Designing a minibinder against an AB hydrolase-1 domain-containing protein

The target, a protein from Pseudomonadota, had this sequence: MILLVHGWGFDATLWDGVRAALPPDVAVEAVDLGFFGAPTTLPDRVDLAVGHSLGALFLLTERPDMAARLVLVNGFPRFTAAPDFPLGVAPRVVERMARRLKDAPAEVVDAFRDRCGAGPAGGVPDLAQLAWGLDLLHHGDGRAALPGRSFSVIAGTADPIVPPAMTEAAFGAGVRWLDGGHLLPLTHPQEVAAAIMEARP

The starting design, a 79-residue minibinder, had this sequence: MTKKEKDLEKFIKKTNAEMEKDYEQFQKEIAELREEVKKAGLGEDSHQFKMEYEIINADFEMLKFLYQSEIENAIEKVL

Structure prediction before any mutation:
Amino acid sequence: MILLVHGWGFDATLWDGVRAALPPDVAVEAVDLGFFGAPTTLPDRVDLAVGHSLGALFLLTERPDMAARLVLVNGFPRFTAAPDFPLGVAPRVVERMARRLKDAPAEVVDAFRDRCGAGPAGGVPDLAQLAWGLDLLHHGDGRAALPGRSFSVIAGTADPIVPPAMTEAAFGAGVRWLDGGHLLPLTHPQEVAAAIMEARP
Amino acid sequence: MTKKEKDLEKFIKKTNAEMEKDYEQFQKEIAELREEVKKAGLGEDSHQFKMEYEIINADFEMLKFLYQSEIENAIEKVL
């Protein structure tokens, strides 16, 4: 079975185009992390997990042993800068989002989605889940889960959230670059689906 | 001016002041990067400069976007 994990401020519908591009006989599930309510229960193990953005970090930190193989789409093993990861996003960016989230969760989510090139969210924000997601972006470090793993990386050359320099710093050579932004599952569903099929055991 | 309009003006001033501090930090980080690559015998066409500049610029552009969204939303609430 293939598991699909969306990023911060999105939901399981992020994968609708990718799911439509996959063969109909492929067993696939898109989980919901609960940013707009109704989180799904995750399985203990899958053959392949695909993570978008925060979803990639989640797989490497919260569920490092869930999948034999990984596909990381617009993803990262660590988001924020640290002394040993200087090309990460400055922590003050995530800190401002977290501060404003307390007072105006829908506004922060919709601003982030707009920066990604998406429209406003259709659901009611879950403050606790969104705050949990920002905390994971701020402090999560899944780099220890990468050595010895079978994984592939798909990234956007014009991603305004995960700059190409950050992706190069995290993964080096071997990144599959697409001419797109932060929402490759929406803008390049055929290419993402093809990469998923290539990664299958 | 109504109370709502006075509160909006105060919020915009405060928010712009915070954005100005982030712009000053951005300028400082760029200046430090230029000195760093110069000390290394490199130019601004170097891979090191381009990579680090890209990150510094992306951070500031995201902060600027958040500030602008906050101001736009505050204006909408008064109208």
């Amino acid at each position: 079975m293939i598991l699909l994990v969306h990023g911060w401020g999105f939901d399981a519908t992020l994968w609708d185009g990718v799911r439509a591009a996959l063969p109909p006989d492929v067993a696939v599930e898109a989980v919901d992390l609960g940013f707009f309510g109704a989180p799904t229960t995750l399985p203990d193990r899958v053959d392949l997990a695909v993570g978008h953005s925060l979803g990639a970090l989640f797989l490497l930190t919260e569920r490092p042993d869930m999948a034999a193989r990984l596909v990381l789409v617009n993803g990262f093993p660590r988001f924020t800068a640290a002394p040993d990861f200087p090309l990460g996003v400055a922590p003050r960016v995530v800190e401002r989002m977290a501060r404003r989230l307390k007072d105006a969760p829908a506004e922060v989510v919709d601003a982030f989605r707009d920066r990604c090139g998406a429209g406003p969210a259709g659901g009611v924000p879950d403050l606790a889940q969104l705050a949990w997601g920002l905390d994971l972006l701020h402090h999560g470090d899944g780099r220890a889960a990468l050595p010895g793993r079978s994984f592939s990386v798909i990234a956007g050359t014009a991603d305004p959230i995960v700059p190409p320099a950050m992706t190069e710093a995290a993964f080096g050579a071997g990144v599959r670059w697409l001419d797109g932004g932060h929402l490759l599952p929406l803008t390049h569903p055929q290419e993402v689906a093809a990469a998923i099929m290539e990664a299958r055991p | 001016m109504t109370k709502k309009e006075k509160d909006l003006e105060k919020f915009i001033k405060k928010t712009n002041a915070e954005m100005e501090k982030d712009y000053e930090q951005f300028q400082k980080e760029i200046a430090e990067l230029r000195e760093e690559v110069k000390k290394a015998g490199l130019g601004e066409d170097s891979h090191q400069f381009k990579m680090e500049y890209e990150i510094i610029n992306a951070d500031f552009e995201m902060l600027k976007f958040l500030y602008q969204s906050e101001i736009e939303n505050a204006i909408e609430k008064v109208l």

The site on the target combined a largely nonpolar surface with a charged border. Loop residues L87 to A90, I161 and P163 joined the helical V93, M97, A165 and M166 to form the nonpolar part. The charged residues included R92, R96 and R100 along one helix, and E107, D114, R115 and E168. Below, positions up to 79 belong to the binder and higher ones to the target.

The binder laid its second helix across this site, with side chains from M51 to K77 making most of the contacts, while its first helix faced R92, R96 and R100. All structures and binding effects described here were computational predictions, not experimental findings. Each variant was made from the baseline, meaning the best design so far.

The first variant combined F11D and F65R, and the predicted effect was strongly detrimental. Binder F11 had rested against target R100, whereas the aspartate found no steady partner. F65 had lain against A111, D114 and R115; the arginine kept A111 and formed a salt bridge with D114, but left R115. The binder's K77 also lost its salt bridge with E107. The new charge pair evidently did not make up for what was lost, although the blame could not be assigned to either change.

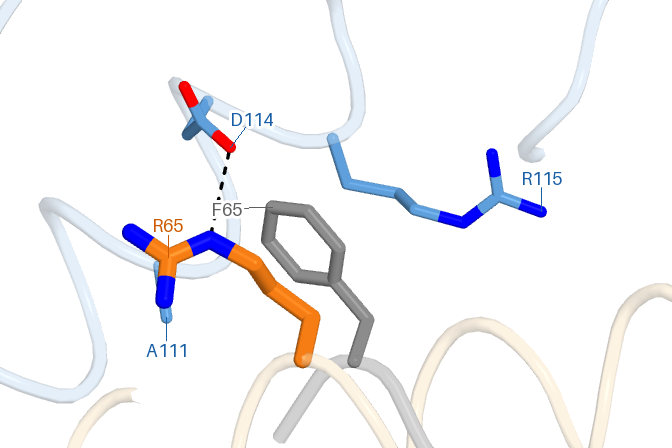
F65R beside target A111, D114 and R115, with the old side chain in gray, the new one in orange and target residues in blue. Throughout, dashed lines are the polar contacts of just the one model drawn; the text counts only contacts that most of the models share.

After E70K, the predicted affinity for the target was far lower. Binder E70 had formed salt bridges with both R96 and R100, and with lysine there the binder could no longer be placed with confidence. Reversing the charge put a positive group beside two positive arginines, so attraction probably gave way to repulsion.

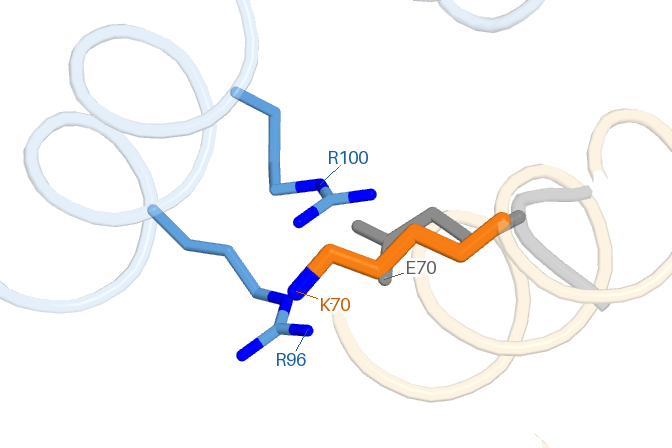
E70K laid onto the earlier design's pose, with target R96 and R100.

Versus the baseline, Y67M was predicted to bind better. Tyrosine and methionine both lay against target R96, so the partner stayed the same. Nearby, the binder's E18 gained packing with R96, M62 with I161 and L66 with A111, while D59 lost V89 and F65 lost A111. An arginine has a hydrocarbon stem beneath its charged tip, and a flexible methionine may have fitted along it more easily than a rigid ring. Y67M was carried into the new baseline.

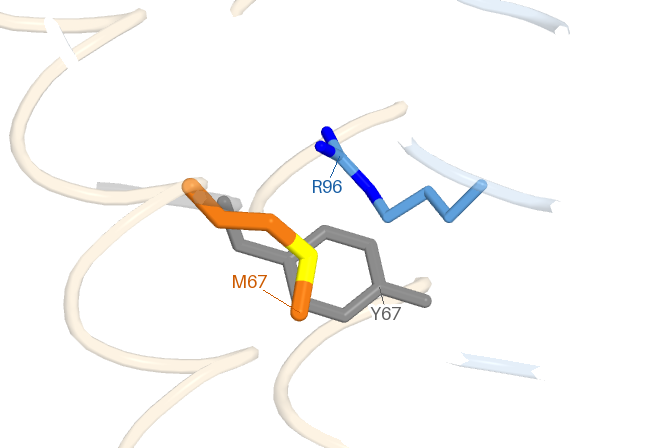
Y67M beside target R96.

The variant pairing E29I with F65T was predicted to be detrimental. Isoleucine could not keep the salt bridge that binder E29 had made with target R92. Threonine at 65 hydrogen-bonded to R115, but gave up the ring's packing against D114 and R115. Farther along the helix, M51 lost touch with L87, A165 and E168. Either change could have been responsible, since each removed an existing interaction.

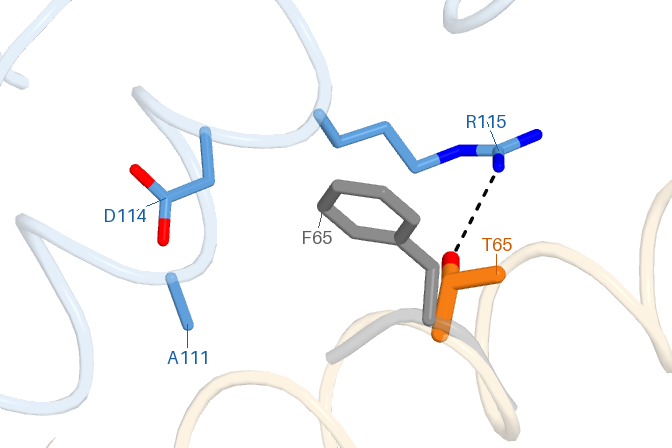
F65T beside target A111, D114 and R115.

After D59N, the modelled affinity was about the same, and the baseline stood. Asparagine preserved the aspartate's hydrogen bond to the backbone of target A90 and still packed against that residue, while trading V93 for V89. The two side chains have nearly the same shape and both can accept a hydrogen bond, which suggested that this position did not need a negative charge.

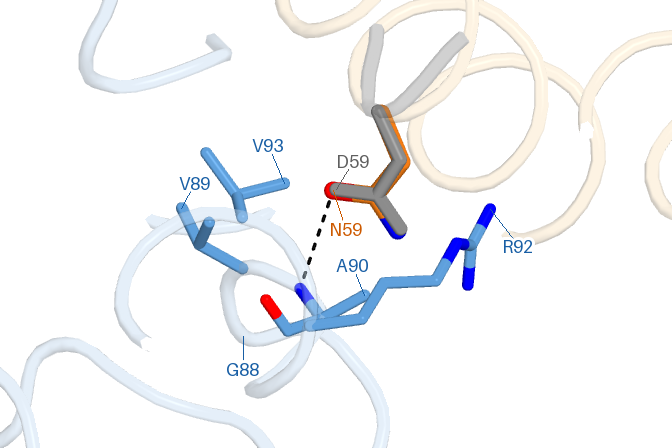
D59N beside target G88, V89, A90, R92 and V93.

Compared with the baseline, S69F was expected to bind about equally well. Binder S69 had touched only target A111, and the phenylalanine reached D110 and D114 as well. On the first helix, E18 lost its hold on R96, and D22 switched its salt bridge from R92 to R96. The wider contact brought no net gain, perhaps because the added partners were acidic residues with little to offer a nonpolar ring.

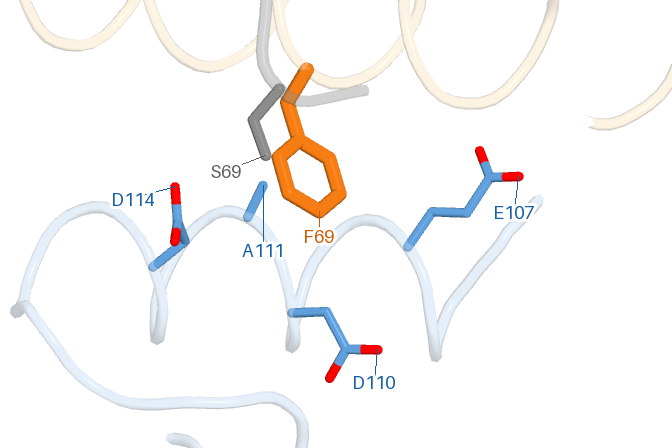
S69F beside target E107, D110, A111 and D114.

The M51R variant was computed to be detrimental. Methionine had packed against target L87, A165 and E168. Arginine kept L87 and A165 but lost E168, forming no salt bridge despite their opposite charges. New polar contacts from the binder's first helix to R96 and R100 did not rescue the design. The likely cost was placing a charged group against leucine and alanine, which could not replace the water it would have to shed.

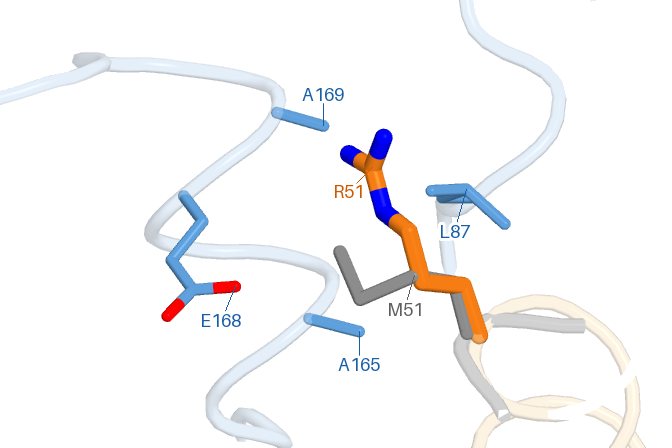
M51R beside target L87, A165, E168 and A169.

After F26Y and D59N together, the predicted affinity was higher. Neither phenylalanine nor tyrosine at binder position 26 made steady contact with the target, and N59 again hydrogen-bonded to the A90 backbone and packed against V89 and A90. The binder's M62 gained V89 and P163 while losing F112, F65 regained A111, and E29 lost its salt bridge with R92.

Because D59N alone had been neutral on the same baseline, the gain pointed to F26Y, either by itself or in concert with N59. The added hydroxyl might have adjusted how the binder's helices sat together, but the contacts did not establish a mechanism. Both changes joined Y67M in the baseline.

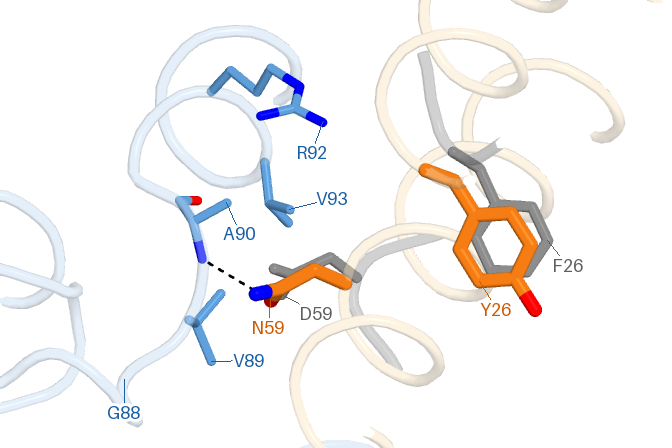
D59N and F26Y, shown with target G88, V89, A90, R92 and V93.

Against this baseline, L66K was predicted to bind far worse. Binder L66 had packed against target M97, and the lysine variant had no reliable bound arrangement. A leucine against a methionine is a typical hydrophobic pairing. Lysine probably forced a charge into that contact, with the positive R96 and R100 close enough to add repulsion.

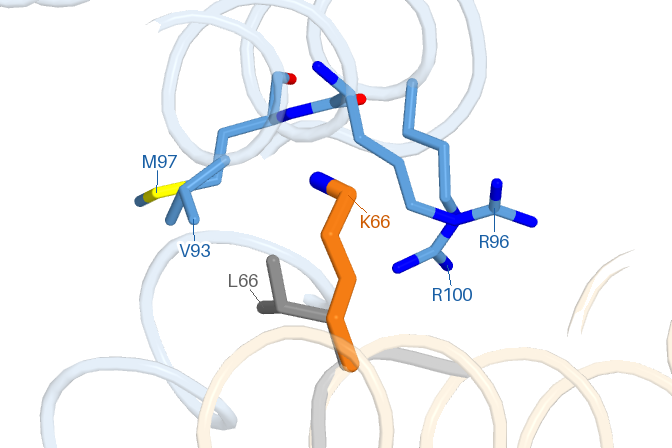
L66K laid onto the earlier design's pose, with target V93, R96, M97 and R100.

The variant carrying K4E and I55V proved inconsequential in the prediction. Binder position 4 had no steady target contact with either charge. I55 had reached L87, P163, A165 and M166, whereas valine, shorter by one carbon, kept only L87. The pair left open whether both changes were harmless or one had offset the other.

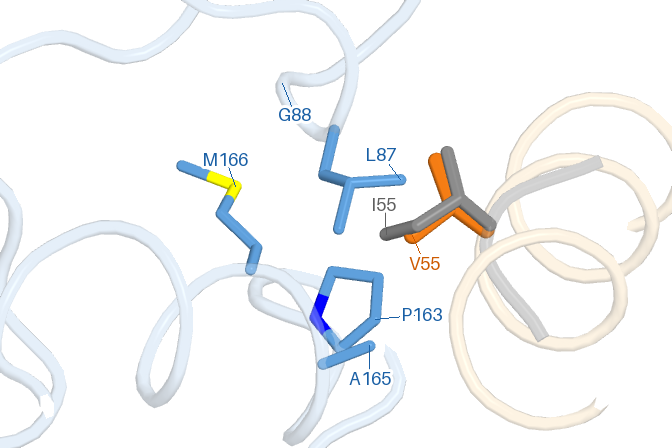
I55V, from the variant that also carried K4E, beside target L87, G88, P163, A165 and M166.

After I55V alone, the computed affinity was again about the same, so K4E had not been hiding a penalty. Valine once more touched only target L87. As in the paired variant, binder M62 left V89 and P163 for R115, and E29 recovered its salt bridge with R92. These gains may have balanced the losses, or the extra reach of isoleucine may have contributed little. The baseline kept I55.

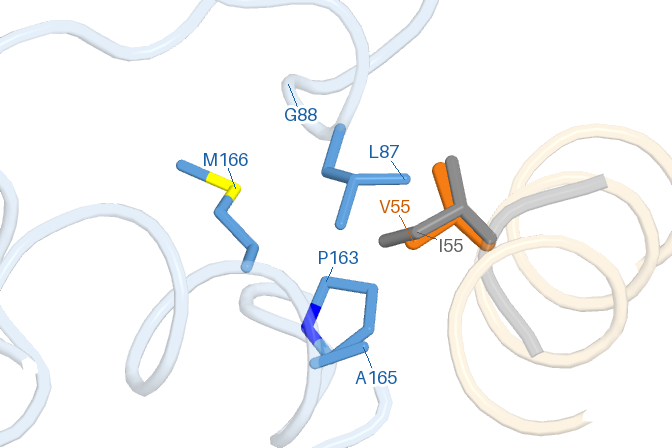
I55V beside target L87, G88, P163, A165 and M166.

Relative to the baseline, L63I was modelled as binding about equally well. Isoleucine retained the leucine's packing against target R92 and V93 and added R96, while binder N59 gained a hydrogen bond to the G88 backbone. The two isomers offer similar nonpolar bulk, and this position apparently accepted either branching pattern.

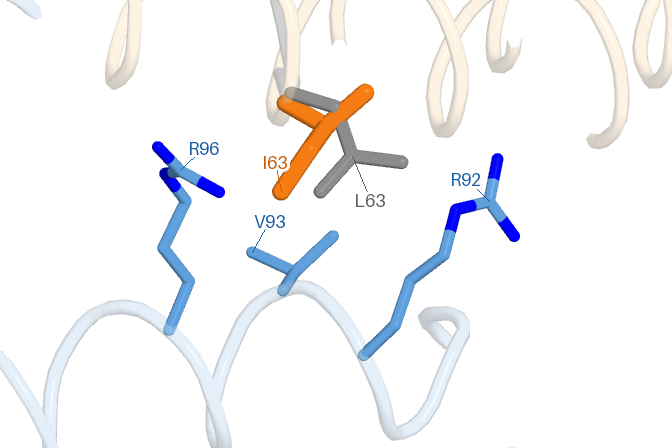
L63I beside target R92, V93 and R96.

The H47K variant was likewise predicted to be inconsequential. Binder H47 had hydrogen-bonded to target E168, which the lysine only grazed. Elsewhere, E29 regained R92 and M62 lost V89 and P163. A long, mobile lysine near a glutamate need not settle into a salt bridge, and the histidine's hydrogen bond seemed to be dispensable.

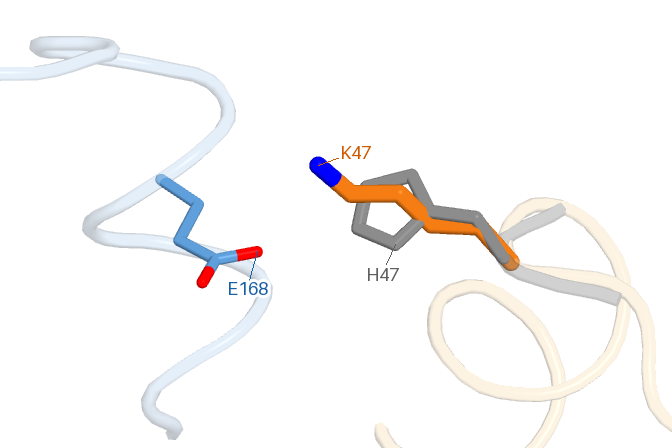
H47K beside target E168.

After E54G, the expected affinity was far lower. Binder E54 had packed against target P164 and A165 and hydrogen-bonded to the A165 backbone; glycine kept none of this. M62, F65 and N73 also lost contacts with P163, A111 and E107, respectively. The glutamate sat at the start of a target helix, where exposed backbone NH groups welcome a negative side chain. Losing that interaction was a plausible cause, and glycine may also have loosened the binder's own helix.

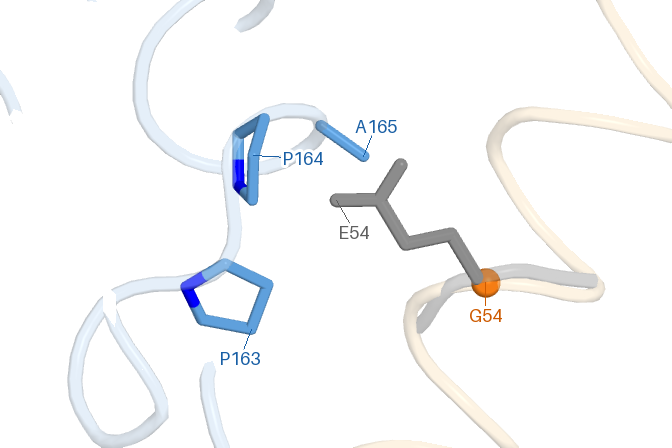
E54G beside target P163, P164 and A165.

Versus the baseline, E52M was predicted to bind worse. Binder E52 had only brushed target L87, while methionine packed against both P86 and L87. M62 moved from V89 and P163 to R115, but that shift had also occurred harmlessly with I55V. The contacts therefore did not explain the decline, and the added nonpolar contact was no guarantee of improvement.

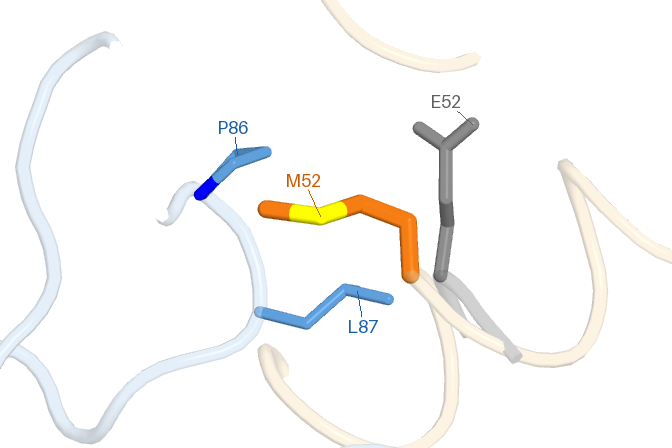
E52M beside target P86 and L87.

The S69L variant came out as detrimental in the prediction. Leucine packed against target A111, which the serine now scarcely reached. However, binder F65 lost D114, M67 lost R96, and E70 lost its salt bridge with R96. Size alone was an unlikely explanation, since the larger phenylalanine had been tolerated on an earlier baseline. The branched shape of leucine may instead have disturbed the neighbouring contacts, including the charge pairing at E70.

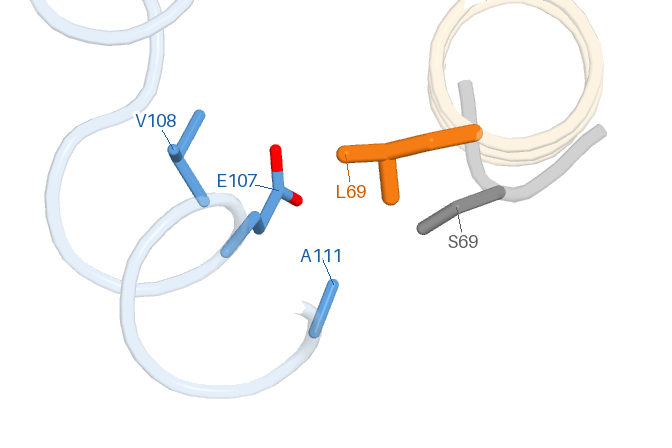
S69L beside target E107, V108 and A111.

After Q25Y, the modelled affinity was essentially unchanged. Binder Q25 had made only glancing contact with target R92, and tyrosine made no steady contact at all. With so little interaction before or after, this position probably lay outside the working interface.

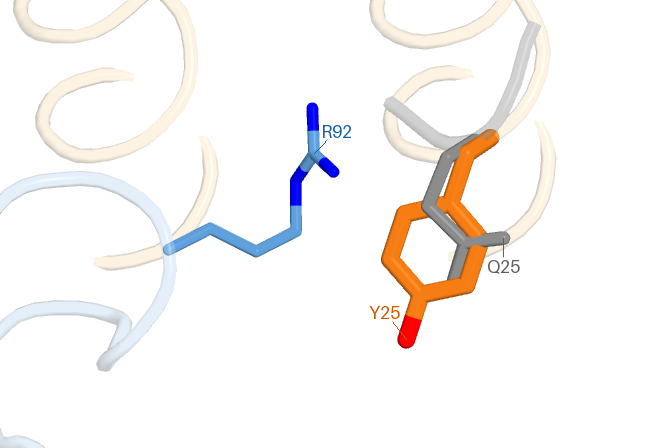
Q25Y beside target R92.

The best design overall carried F26Y, D59N and Y67M. It was predicted to bind better than the starting design, with a confidently modelled interface, and had this sequence: MTKKEKDLEKFIKKTNAEMEKDYEQYQKEIAELREEVKKAGLGEDSHQFKMEYEIINANFEMLKFLMQSEIENAIEKVL

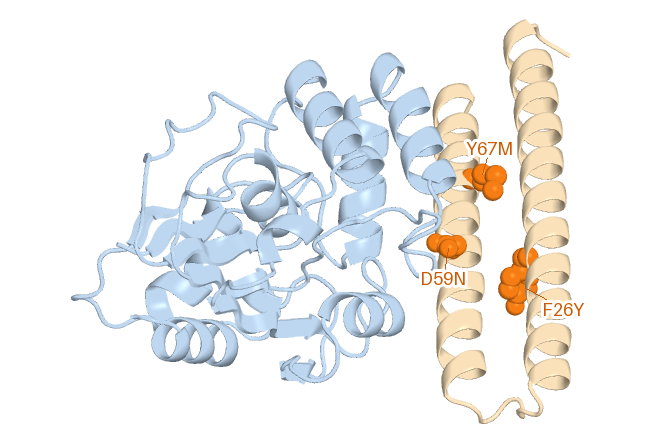
The whole final complex, with the target in pale blue, the binder in pale orange and the side chains that differ from the start as orange spheres.

For this target, the predictions favored a helix with a nonpolar face and a few well-placed acidic residues. The clearest requirements on the binder were E70 facing target R96 and R100, a hydrophobic L66 against M97, and E54 reaching the backbone of A165. Methionine was preferred to arginine at 51, beside L87 and A165, and to tyrosine at 67, along R96. M62 filled the space among V89, V93, I161 and P163. Phenylalanine remained the safest choice at 65, though its replacements were only tested alongside other changes.

Other positions allowed more freedom: isoleucine or valine at 55, leucine or isoleucine at 63, and aspartate or asparagine at 59 for the A90 backbone, with the asparagine and Y26 favored as a pair. The predictions argued against positive charge at 51, 66 or 70, against glycine at 54, and against adding nonpolar bulk at 52 or 69 simply to make more contact.